# Antibody mutations against a helix-turn-helix protein

The target is a helix-turn-helix domain-containing protein from Bacillaceae.

Target sequence: MKIRVKSNFGEYLRRRGIKKIWLAEQIGADSSQLNRWCKNDSNGEAFSTPSVGYVLRIKKTLGCRLEDIYEEIPDESE

Starting antibody Fv, numbered sequentially along each chain: VH: EVQLVESGGGLVRPGRSLRLSCTVSGFTFSDYIMSWVRQAPGKGLEWISFIQMKKFGYTKEYAASVKGRFTISRDDSKNIAYLQMNSLKTEDTAVYYCTRESLYTSSRGINFIMDVWGQGTTVTVSS VL: DIQMTQSPSSLSASVGDRVTITCRTSQDISKELAWYQQKPGKAPKLLIFDASKLQTGVPSRFSGSGSGTVFTLTISSLQPEDFAAYYCQQYGGDPDTFGQGTRLEIK

The two are predicted to dock like this:
């Protein structure tokens, strides 16, 4: 029932050598909040996700697609 | 015209250190990633390290094979990138290339590509 | 690490031939793949990036295609100066990795 997602955001930034602090400044986000967007919990699910407004700013700043930074986790019955 | 010139290679014994330099000209150095890639004799290419431009916070990354032993750095005022190589091993014997990475936008967003390479400097680690 | 397998490992061809070199990746890297030419004793030279984009100054007889896990480099009409090793490189996953190389010999 719940749609679960995995964050690939941290890996995206690390692979490109982009600091979280720099990106937080570019999109006007709190850097600790952006750090949480980059993390997964013990179940492999994103700890938290950006609001749609921040997603739009992230896409504008990085030129990425949403599926480059988050991926849907399939249900076990699929 | 864009030039990258590596220097500092040589013959050293295992356990010793060397510092490689990459002197650049013909472009605005601070706008580019600098990377090191090595090629062992008769072998393919192995990425070693990069250091980001100032805009992206000078972030550094290392290949697992050299992490903890090698340190990349840059001095934007002198147009020089460095690779400090400590605790050298015989398997570090290679030609070391510096290369710049240019920003471009792929379908997956901003990315970087090694578009210009230096001529290489040879490091030989031998007893 | 993403494994990169080039085929063939070596090949011989005549001037004017069409040559195709294939690079296979162990994981989907979208289009984040480059091709390099390396002549003996020289540094690698970028030919193709983003799977299919031709680098400035590279002859139009070179082309690239592919996406995901299978990529090709094609030389449409082989010239004597194309004798070299060719490497693919992925930069879609961490760390960057290179194929083992393909040696092209011209007769």
């Amino acid at each position: 029932m719940k749609i679960r997602v995995k964050s690939n955001f941290g890996e995206y930034l690390r692979r490109r050598g982009i600091k979280k602090i720099w990106l937080a400044e570019q999109i006007g986000a709190d850097s600790s909040q952006l750090n949480r967007w980059c993390k997964n919990d013990s179940n492999g699910e994103a700890f938290s996700t950006p609001s749609v407004g921040y997603v739009l700013r992230i896409k504008k700043t990085l030129g990425c697609r949403l599926e480059d930074i988050y991926e849907e986790i399939p249900d076990e019955s699929e | 015209e864009v030039q990258l010139v590596e220097s500092g290679g040589g013959l050293v014994r295992p356990g010793r250190s060397l510092r490689l330099s990459c002197t650049v000209s013909g472009f605005t150095f601070s706008d580019y990633i600098m990377s090191w890639v090595r090629q062992a004799p008769g072998k393919g290419l192995e990425w070693i390290s990069f250091i980001q431009m100032k805009k992206f916070g000078y972030t550094k990354e290392y290949a697992a094979s050299v992490k903890g032993r090698f340190t990349i750095s840059r001095d934007d005022s002198k147009n020089i990138a460095y690779l400090q190589m400590n605790s050298l091993k015989t398997e570090d014997t290679a030609v070391y290339y510096c290369t710049r990475e240019s920003l471009y936008t792929s379908s997956r967003g901003i990315n970087f590509i090694m578009d210009v390479w230096g001529q290489g400097t040879t490091v030989t680690v031998s007893s | 690490d993403i494994q990169m397998t080039q085929s063939p490992s070596s090949l011989s061809a005549s001037v004017g031939d069409r040559v195709t070199i294939t690079c296979r990746t162990s994981q989907d890297i979208s289009k984040e793949l480059a091709w390099y030419q390396q002549k003996p004793g020289k540094a690698p030279k970028l030919l193709i990036f983003d799977a299919s984009k031709l680098q400035t100054g590279v002859p139009s007889r070179f082309s690239g295609s592919g996406s995901g896990t299978v990529f090709t480099l094609t030389i449409s009409s082989l010239q004597p100066e194309d004798f070299a090793a060719y490497y693919c490189q992925q930069y879609g996953g961490d760390p960057d990795t290179f194929g083992q190389g393909t040696r092209l010999e011209i007769k």

All structures and binding outcomes here are computed predictions, with no measurements behind them.

## VH Q52→A/S107→R/G109→N/I110→Y

VH Q52, in CDR-H2, hydrogen-bonds to target R16's backbone and rests on G17. In CDR-H3, S107 grazes the target, G109 and I110 pair backbones with target G63 and L62, and I110 also contacts target R16, I18 and L62. Would these mutations strengthen the predicted grip?

No, the modelled grip weakens greatly. No reliable pose emerges, and no single mutation can be blamed.

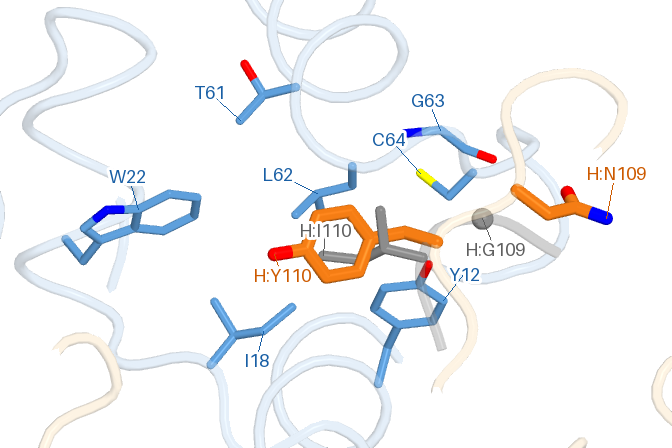
VH I110→Y/G109→N near target I18, L62 and G63, with old side chains gray, new ones orange and target residues blue. These views use one predicted model apiece and draw its polar contacts as dashes; only those that persist from model to model count as bonds in the text.

## VH I110→L

VH I110 lies against target I18 and L62. Is leucine a predicted gain-of-affinity substitution?

No, predicted affinity is about unchanged. Leucine loses the I18 contact but keeps L62 and the backbone hydrogen bonds, probably because it is similarly sized and hydrophobic.

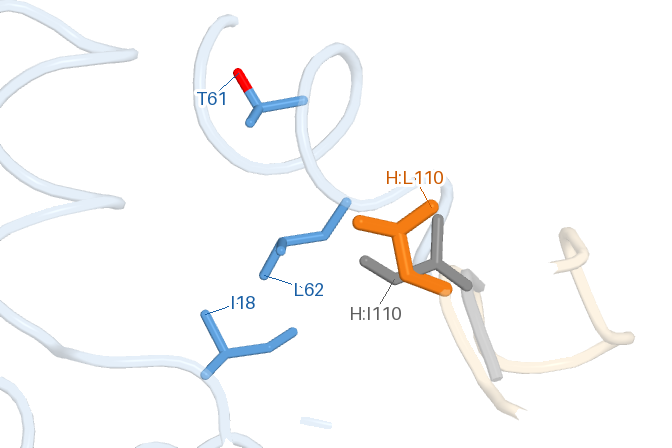
VH I110→L beside target I18, T61 and L62.

## VH I33→M

VH I33, in CDR-H1, has no lasting target contact. What consequence does methionine have for predicted binding?

Predicted binding becomes stronger, and this design becomes the current lead. M33 makes no steady contact either. VH E61 gains packing against target R14, while VH G57 loses its hydrogen bond to target K19. The effect may be indirect; the contacts leave it unexplained.

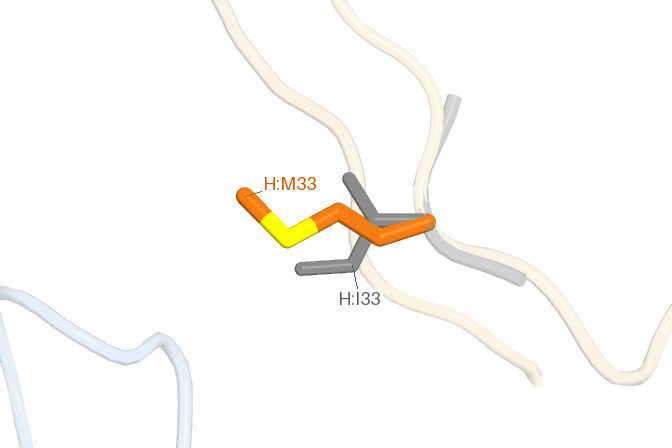
VH I33→M, with no target residue close enough to draw.

## VH K55→Y/G109→I/F112→W and VL G93→D

VH K55 rests on target W22, VH G109 pairs with target G63, and VH F112 lies against target R16. VL G93 brushes target R15. Do these mutations help or hurt predicted binding?

They hurt badly in the prediction, leaving no dependable pose. Replacing glycines may restrict the loops, but the mutations cannot be separated.

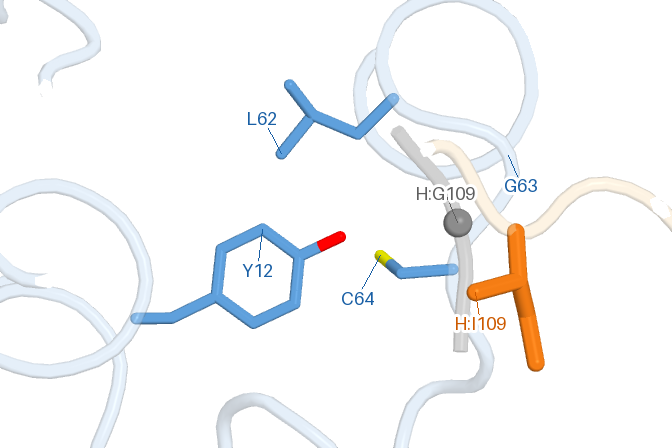
VH G109→I, laid onto the earlier design's pose, near target Y12, L62 and G63.

## VL D94→S

VL D94, in CDR-L3, forms a salt bridge with target R14 and packs against R15, but sits near negatively charged E11. How does serine affect predicted affinity?

Predicted affinity increases, and the mutation joins the current lead. Serine retains only the R15 packing. Removing repulsion from E11 plausibly outweighs losing the salt bridge.

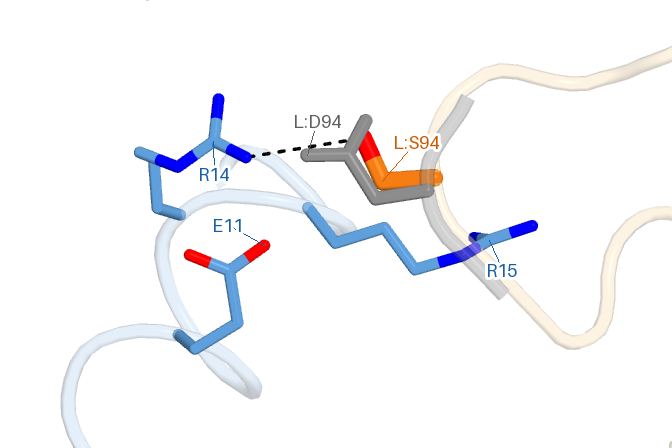
VL D94→S beside target E11, R14 and R15.

## VH F56→K/T59→S/S106→N/N111→Q

In CDR-H2, VH F56 covers target I18 and W22, and VH T59 touches and hydrogen-bonds to target G17. VH S106 and N111 skim target G63 and R16, respectively. What is the expected affinity change?

A large decrease is predicted, with no trustworthy pose. Putting charged lysine against a hydrophobic patch is one possible cause among several.

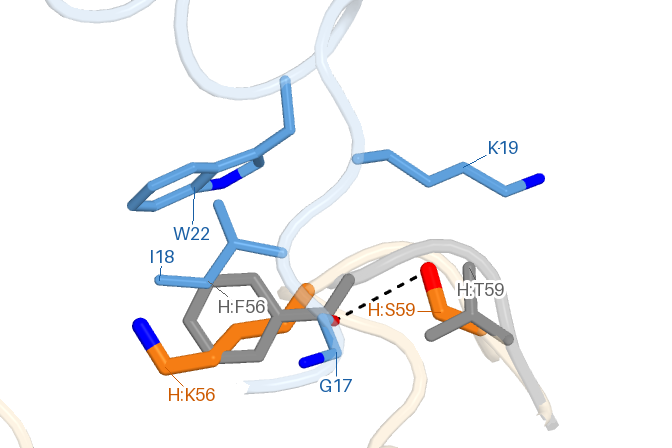
VH F56→K/T59→S near target G17, I18 and W22.

## VH R108→Y/G109→R and VL Y91→K/G93→S

VH R108 packs against target D68 and hydrogen-bonds through its backbone to Y12, while VH G109 pairs with target G63. VL Y91 lacks steady contact, and VL G93 grazes target R15. Would this combination strengthen the modelled grip?

No, the predicted grip is far weaker. The model finds no convincing pose, so the individual effects remain unknown.

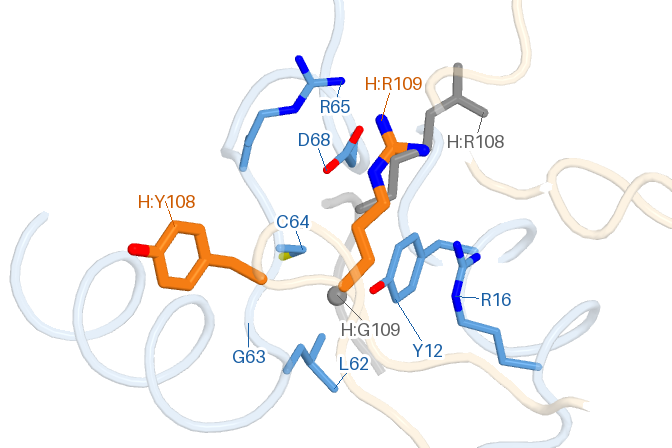
VH R108→Y/G109→R, laid onto the earlier design's pose, near target Y12, G63 and D68.

## VH I110→L/N111→A and VL G92→L/D96→W

VH I110 contacts target R16, I18 and L62. VH N111 and VL G92 only brush target R16 and R15, respectively, and VL D96 has no stable contact. Is this a predicted gain-of-affinity combination?

Yes, predicted affinity improves, and all four mutations enter the current lead. VH L110 preserves isoleucine's contacts, while VH A111 and VL W96 make no steady ones. VL L92's backbone hydrogen-bonds to target R16, VL S94 gains hydrogen bonds to target R15's backbone, and VH R108 now packs against target R65. VL E32 loses its salt bridge to target R16. CDR-L3 may sit better, but no single mutation earns the credit.

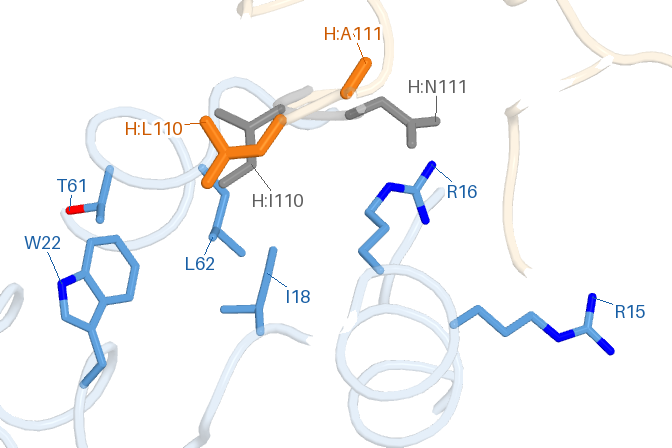
VH I110→L/N111→A near target R16, I18 and L62.

## VH Q52→L/K55→V/G57→I and VL L92→Y

VH Q52 engages target R16 and G17, while VH K55 and G57 lightly touch target W22 and K19. VL L92's backbone bonds to target R16. What follows for predicted binding?

It becomes much weaker in the model, with no settled pose. Leucine cannot supply glutamine's side-chain hydrogen bond, though any of these mutations could contribute.

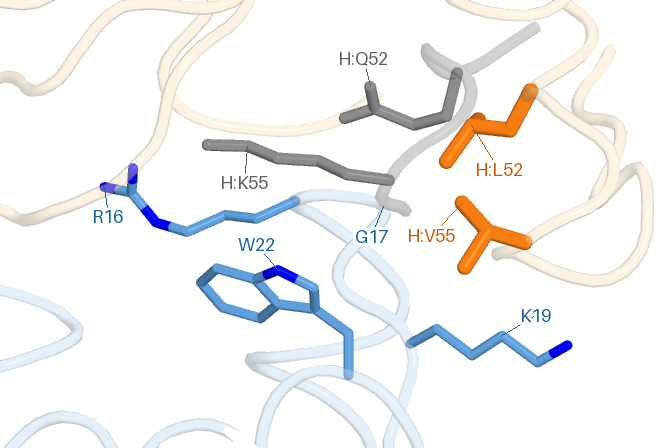
VH Q52→L/K55→V near target R16, G17 and W22.

## VH S107→D

VH S107 just reaches target G63 and R65. Does aspartate help or hurt predicted binding?

Neither, and the current lead stays. Aspartate only grazes those residues and target D68, while VL E32 regains its salt bridge to target R16. The position seems too peripheral for this charge to matter.

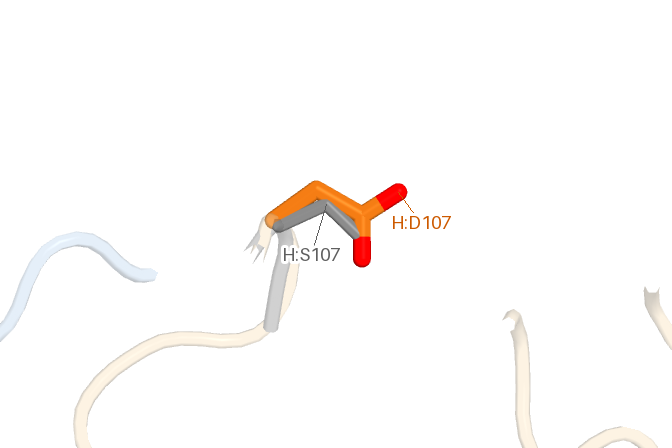
VH S107→D, with no target residue near enough to show.

## VH R108→T

VH R108 forms a salt bridge with target D68, packs against D68 and the like-charged R65, and bonds through its backbone to Y12. How does threonine affect computed affinity?

Computed affinity decreases sharply. Threonine keeps the Y12 bond and D68 packing but loses the salt bridge and R65 contact. Arginine's reach and charge apparently outweigh any repulsion from R65.

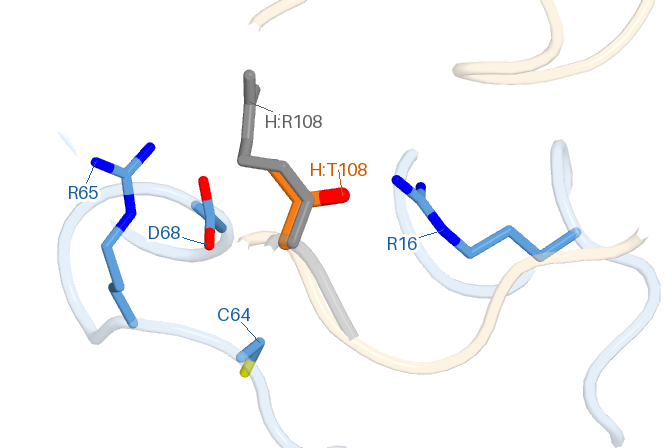
VH R108→T near target R16, R65 and D68.

## VL S94→L

VL S94 packs against target R15 and hydrogen-bonds to its backbone. What is the expected affinity change with leucine?

None to speak of is predicted, so serine stays. Leucine keeps the packing but loses those hydrogen bonds, and the bond between VL L92 and target R16 disappears. Being uncharged may matter more here than hydrogen bonding.

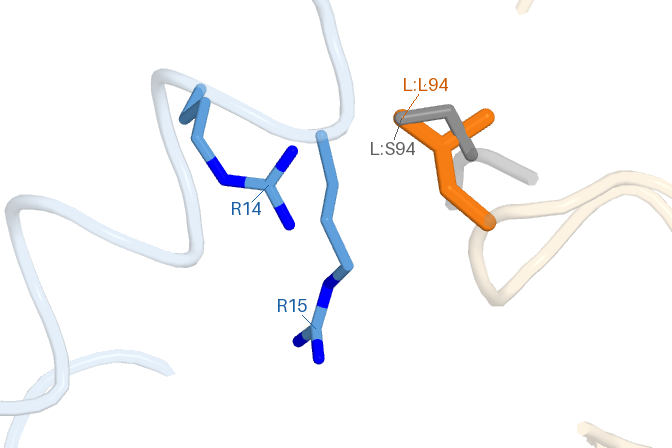
VL S94→L beside target R14 and R15.

## VH S106→K

VH S106 makes only glancing contact with target G63. Would lysine strengthen the predicted grip?

No, the modelled grip weakens greatly. Lysine has no steady target contact, so the contacts do not explain the size of the loss.

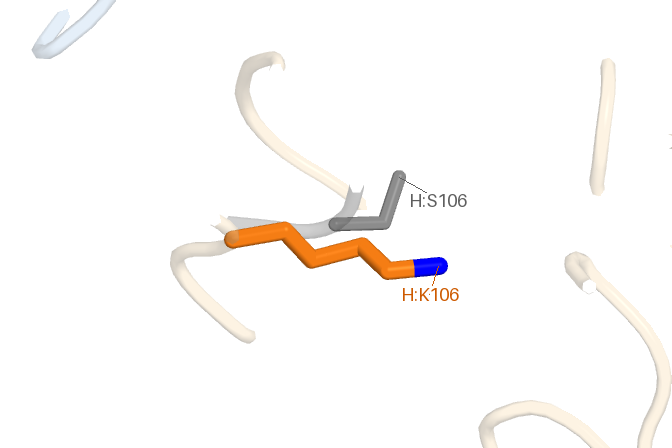
VH S106→K, with the old binder laid onto the new pose and no target residue close enough to draw.

## VL L92→R

VL L92 hydrogen-bonds through its backbone to target R16. Is arginine a predicted gain-of-affinity substitution?

No, it greatly reduces predicted affinity. The backbone bond survives, and salt bridges form from VL R92 to target D68 and from VL E32 to target R16. However, the new charge sits close to R16, and VH R108 stops packing against D68. Repulsion and competition for D68 may outweigh the gains.

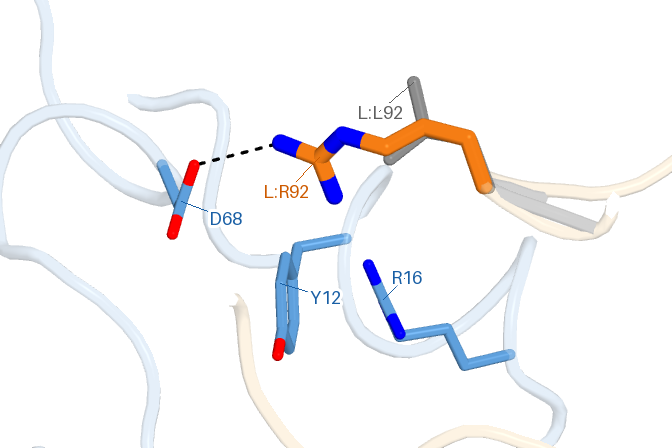
VL L92→R near target Y12, R16 and D68.

## VH F112→Y and VL L92→F/G93→R/S94→N

VH F112 and VL L92 contact target R16. VL G93 skims target R15, and VL S94 hydrogen-bonds to it. What do these mutations mean for predicted binding?

Predicted binding becomes far weaker, and no credible pose remains. Added bulk and positive charge may suit this arginine-rich stretch poorly, but neither is tested separately here.

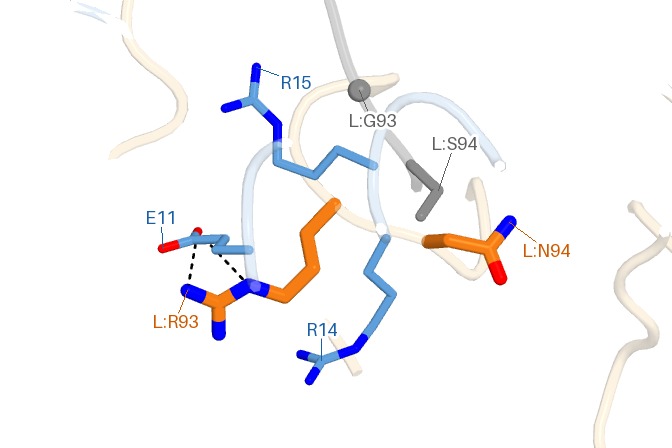
VL S94→N/G93→R near target E11, R14 and R15.

## VH F56→E

VH F56 lays its ring against target I18 and W22. Does glutamate help or hurt modelled binding?

It hurts severely in the model, which yields no reliable pose. A carboxylate is costly to strip of water and probably cannot replace hydrophobic packing here.

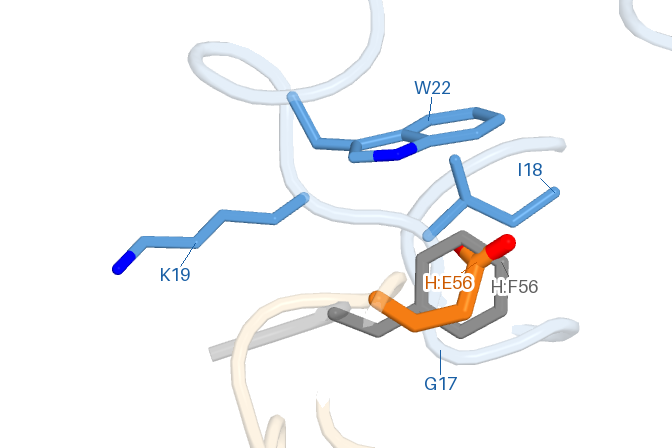
VH F56→E near target I18, K19 and W22.

## VL S94→D

VL S94 rests against target R15 and bonds to its backbone. How does restoring aspartate affect predicted affinity?

Predicted affinity decreases steeply. The salt bridge to target R14 returns, but so does the nearby like charge of E11. The hydrogen bonds to R15, and from VL L92 to target R16, vanish. Since leucine loses those bonds harmlessly, charge is the likelier cause.

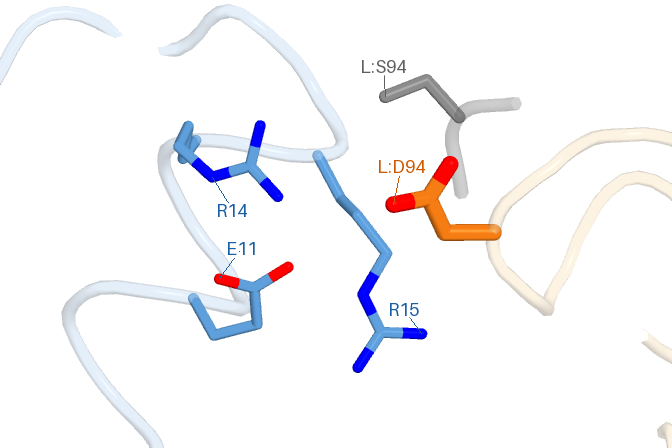
VL S94→D beside target E11, R14 and R15.

## VH F56→L

VH F56 packs against target I18 and W22. What is the expected affinity change with leucine?

Essentially none is predicted, so phenylalanine stays. Leucine loses I18, keeps W22 and pairs backbones with target K19. VH Q52 gains a hydrogen bond to target G17, and VH T59 gains packing against target K19. Hydrophobicity seems to matter more than an aromatic ring.

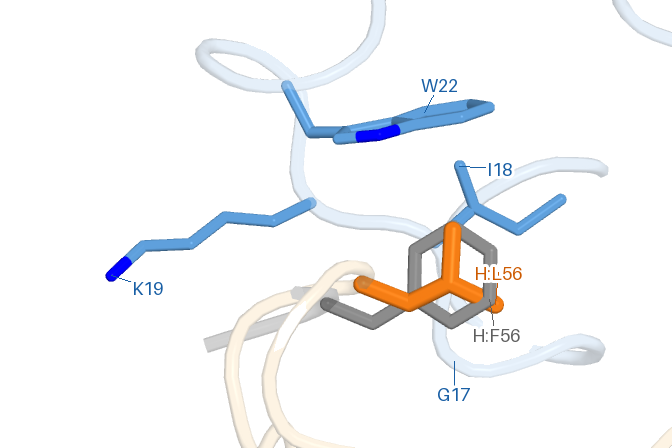
VH F56→L near target G17, I18, K19 and W22.

## The final design and what the target wants

The best design carries VH I33→M/I110→L/N111→A and VL G92→L/D94→S/D96→W. It is predicted to bind far better than the starting antibody, with moderate confidence in its interface.

Final sequence: VH: EVQLVESGGGLVRPGRSLRLSCTVSGFTFSDYMMSWVRQAPGKGLEWISFIQMKKFGYTKEYAASVKGRFTISRDDSKNIAYLQMNSLKTEDTAVYYCTRESLYTSSRGLAFIMDVWGQGTTVTVSS VL: DIQMTQSPSSLSASVGDRVTITCRTSQDISKELAWYQQKPGKAPKLLIFDASKLQTGVPSRFSGSGSGTVFTLTISSLQPEDFAAYYCQQYLGSPWTFGQGTRLEIK

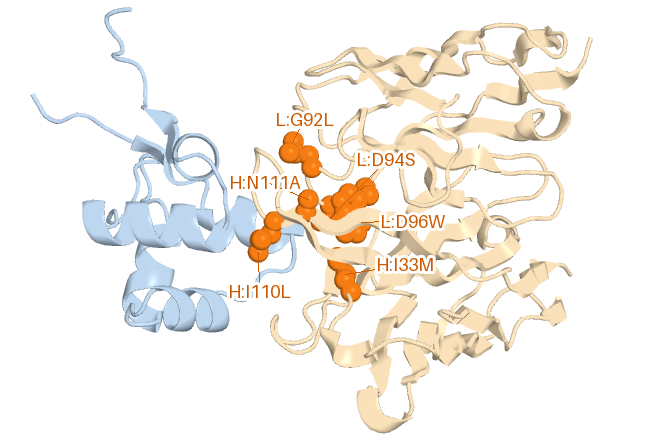
The final complex, with the target pale blue, the binder pale orange and side chains that differ from the start as orange spheres.

The predictions favor hydrophobic side chains on the target's nonpolar patches: phenylalanine or leucine at VH 56 against W22, and isoleucine or leucine at VH 110 against L62. They favor arginine at VH 108, reaching target D68, and an uncharged serine or leucine at VL 94, beside target R15. Methionine at VH 33 helps for unclear reasons.

The modelled interface also rests on VH Q52, T59 and G109 bonding to the target's backbone, VH F50 on target G17, VH E61 pairing with target R14, and VH F112 and VL L92 at target R16. Every design replacing VH Q52 or G109 fares poorly, though always alongside other mutations.

The predictions argue against negative charge at VH 56 or VL 94, lysine at VH 106, threonine at VH 108 and arginine at VL 92. On this surface, a new salt bridge appears to be a poor trade when it puts like charges side by side at VL 92 or 94.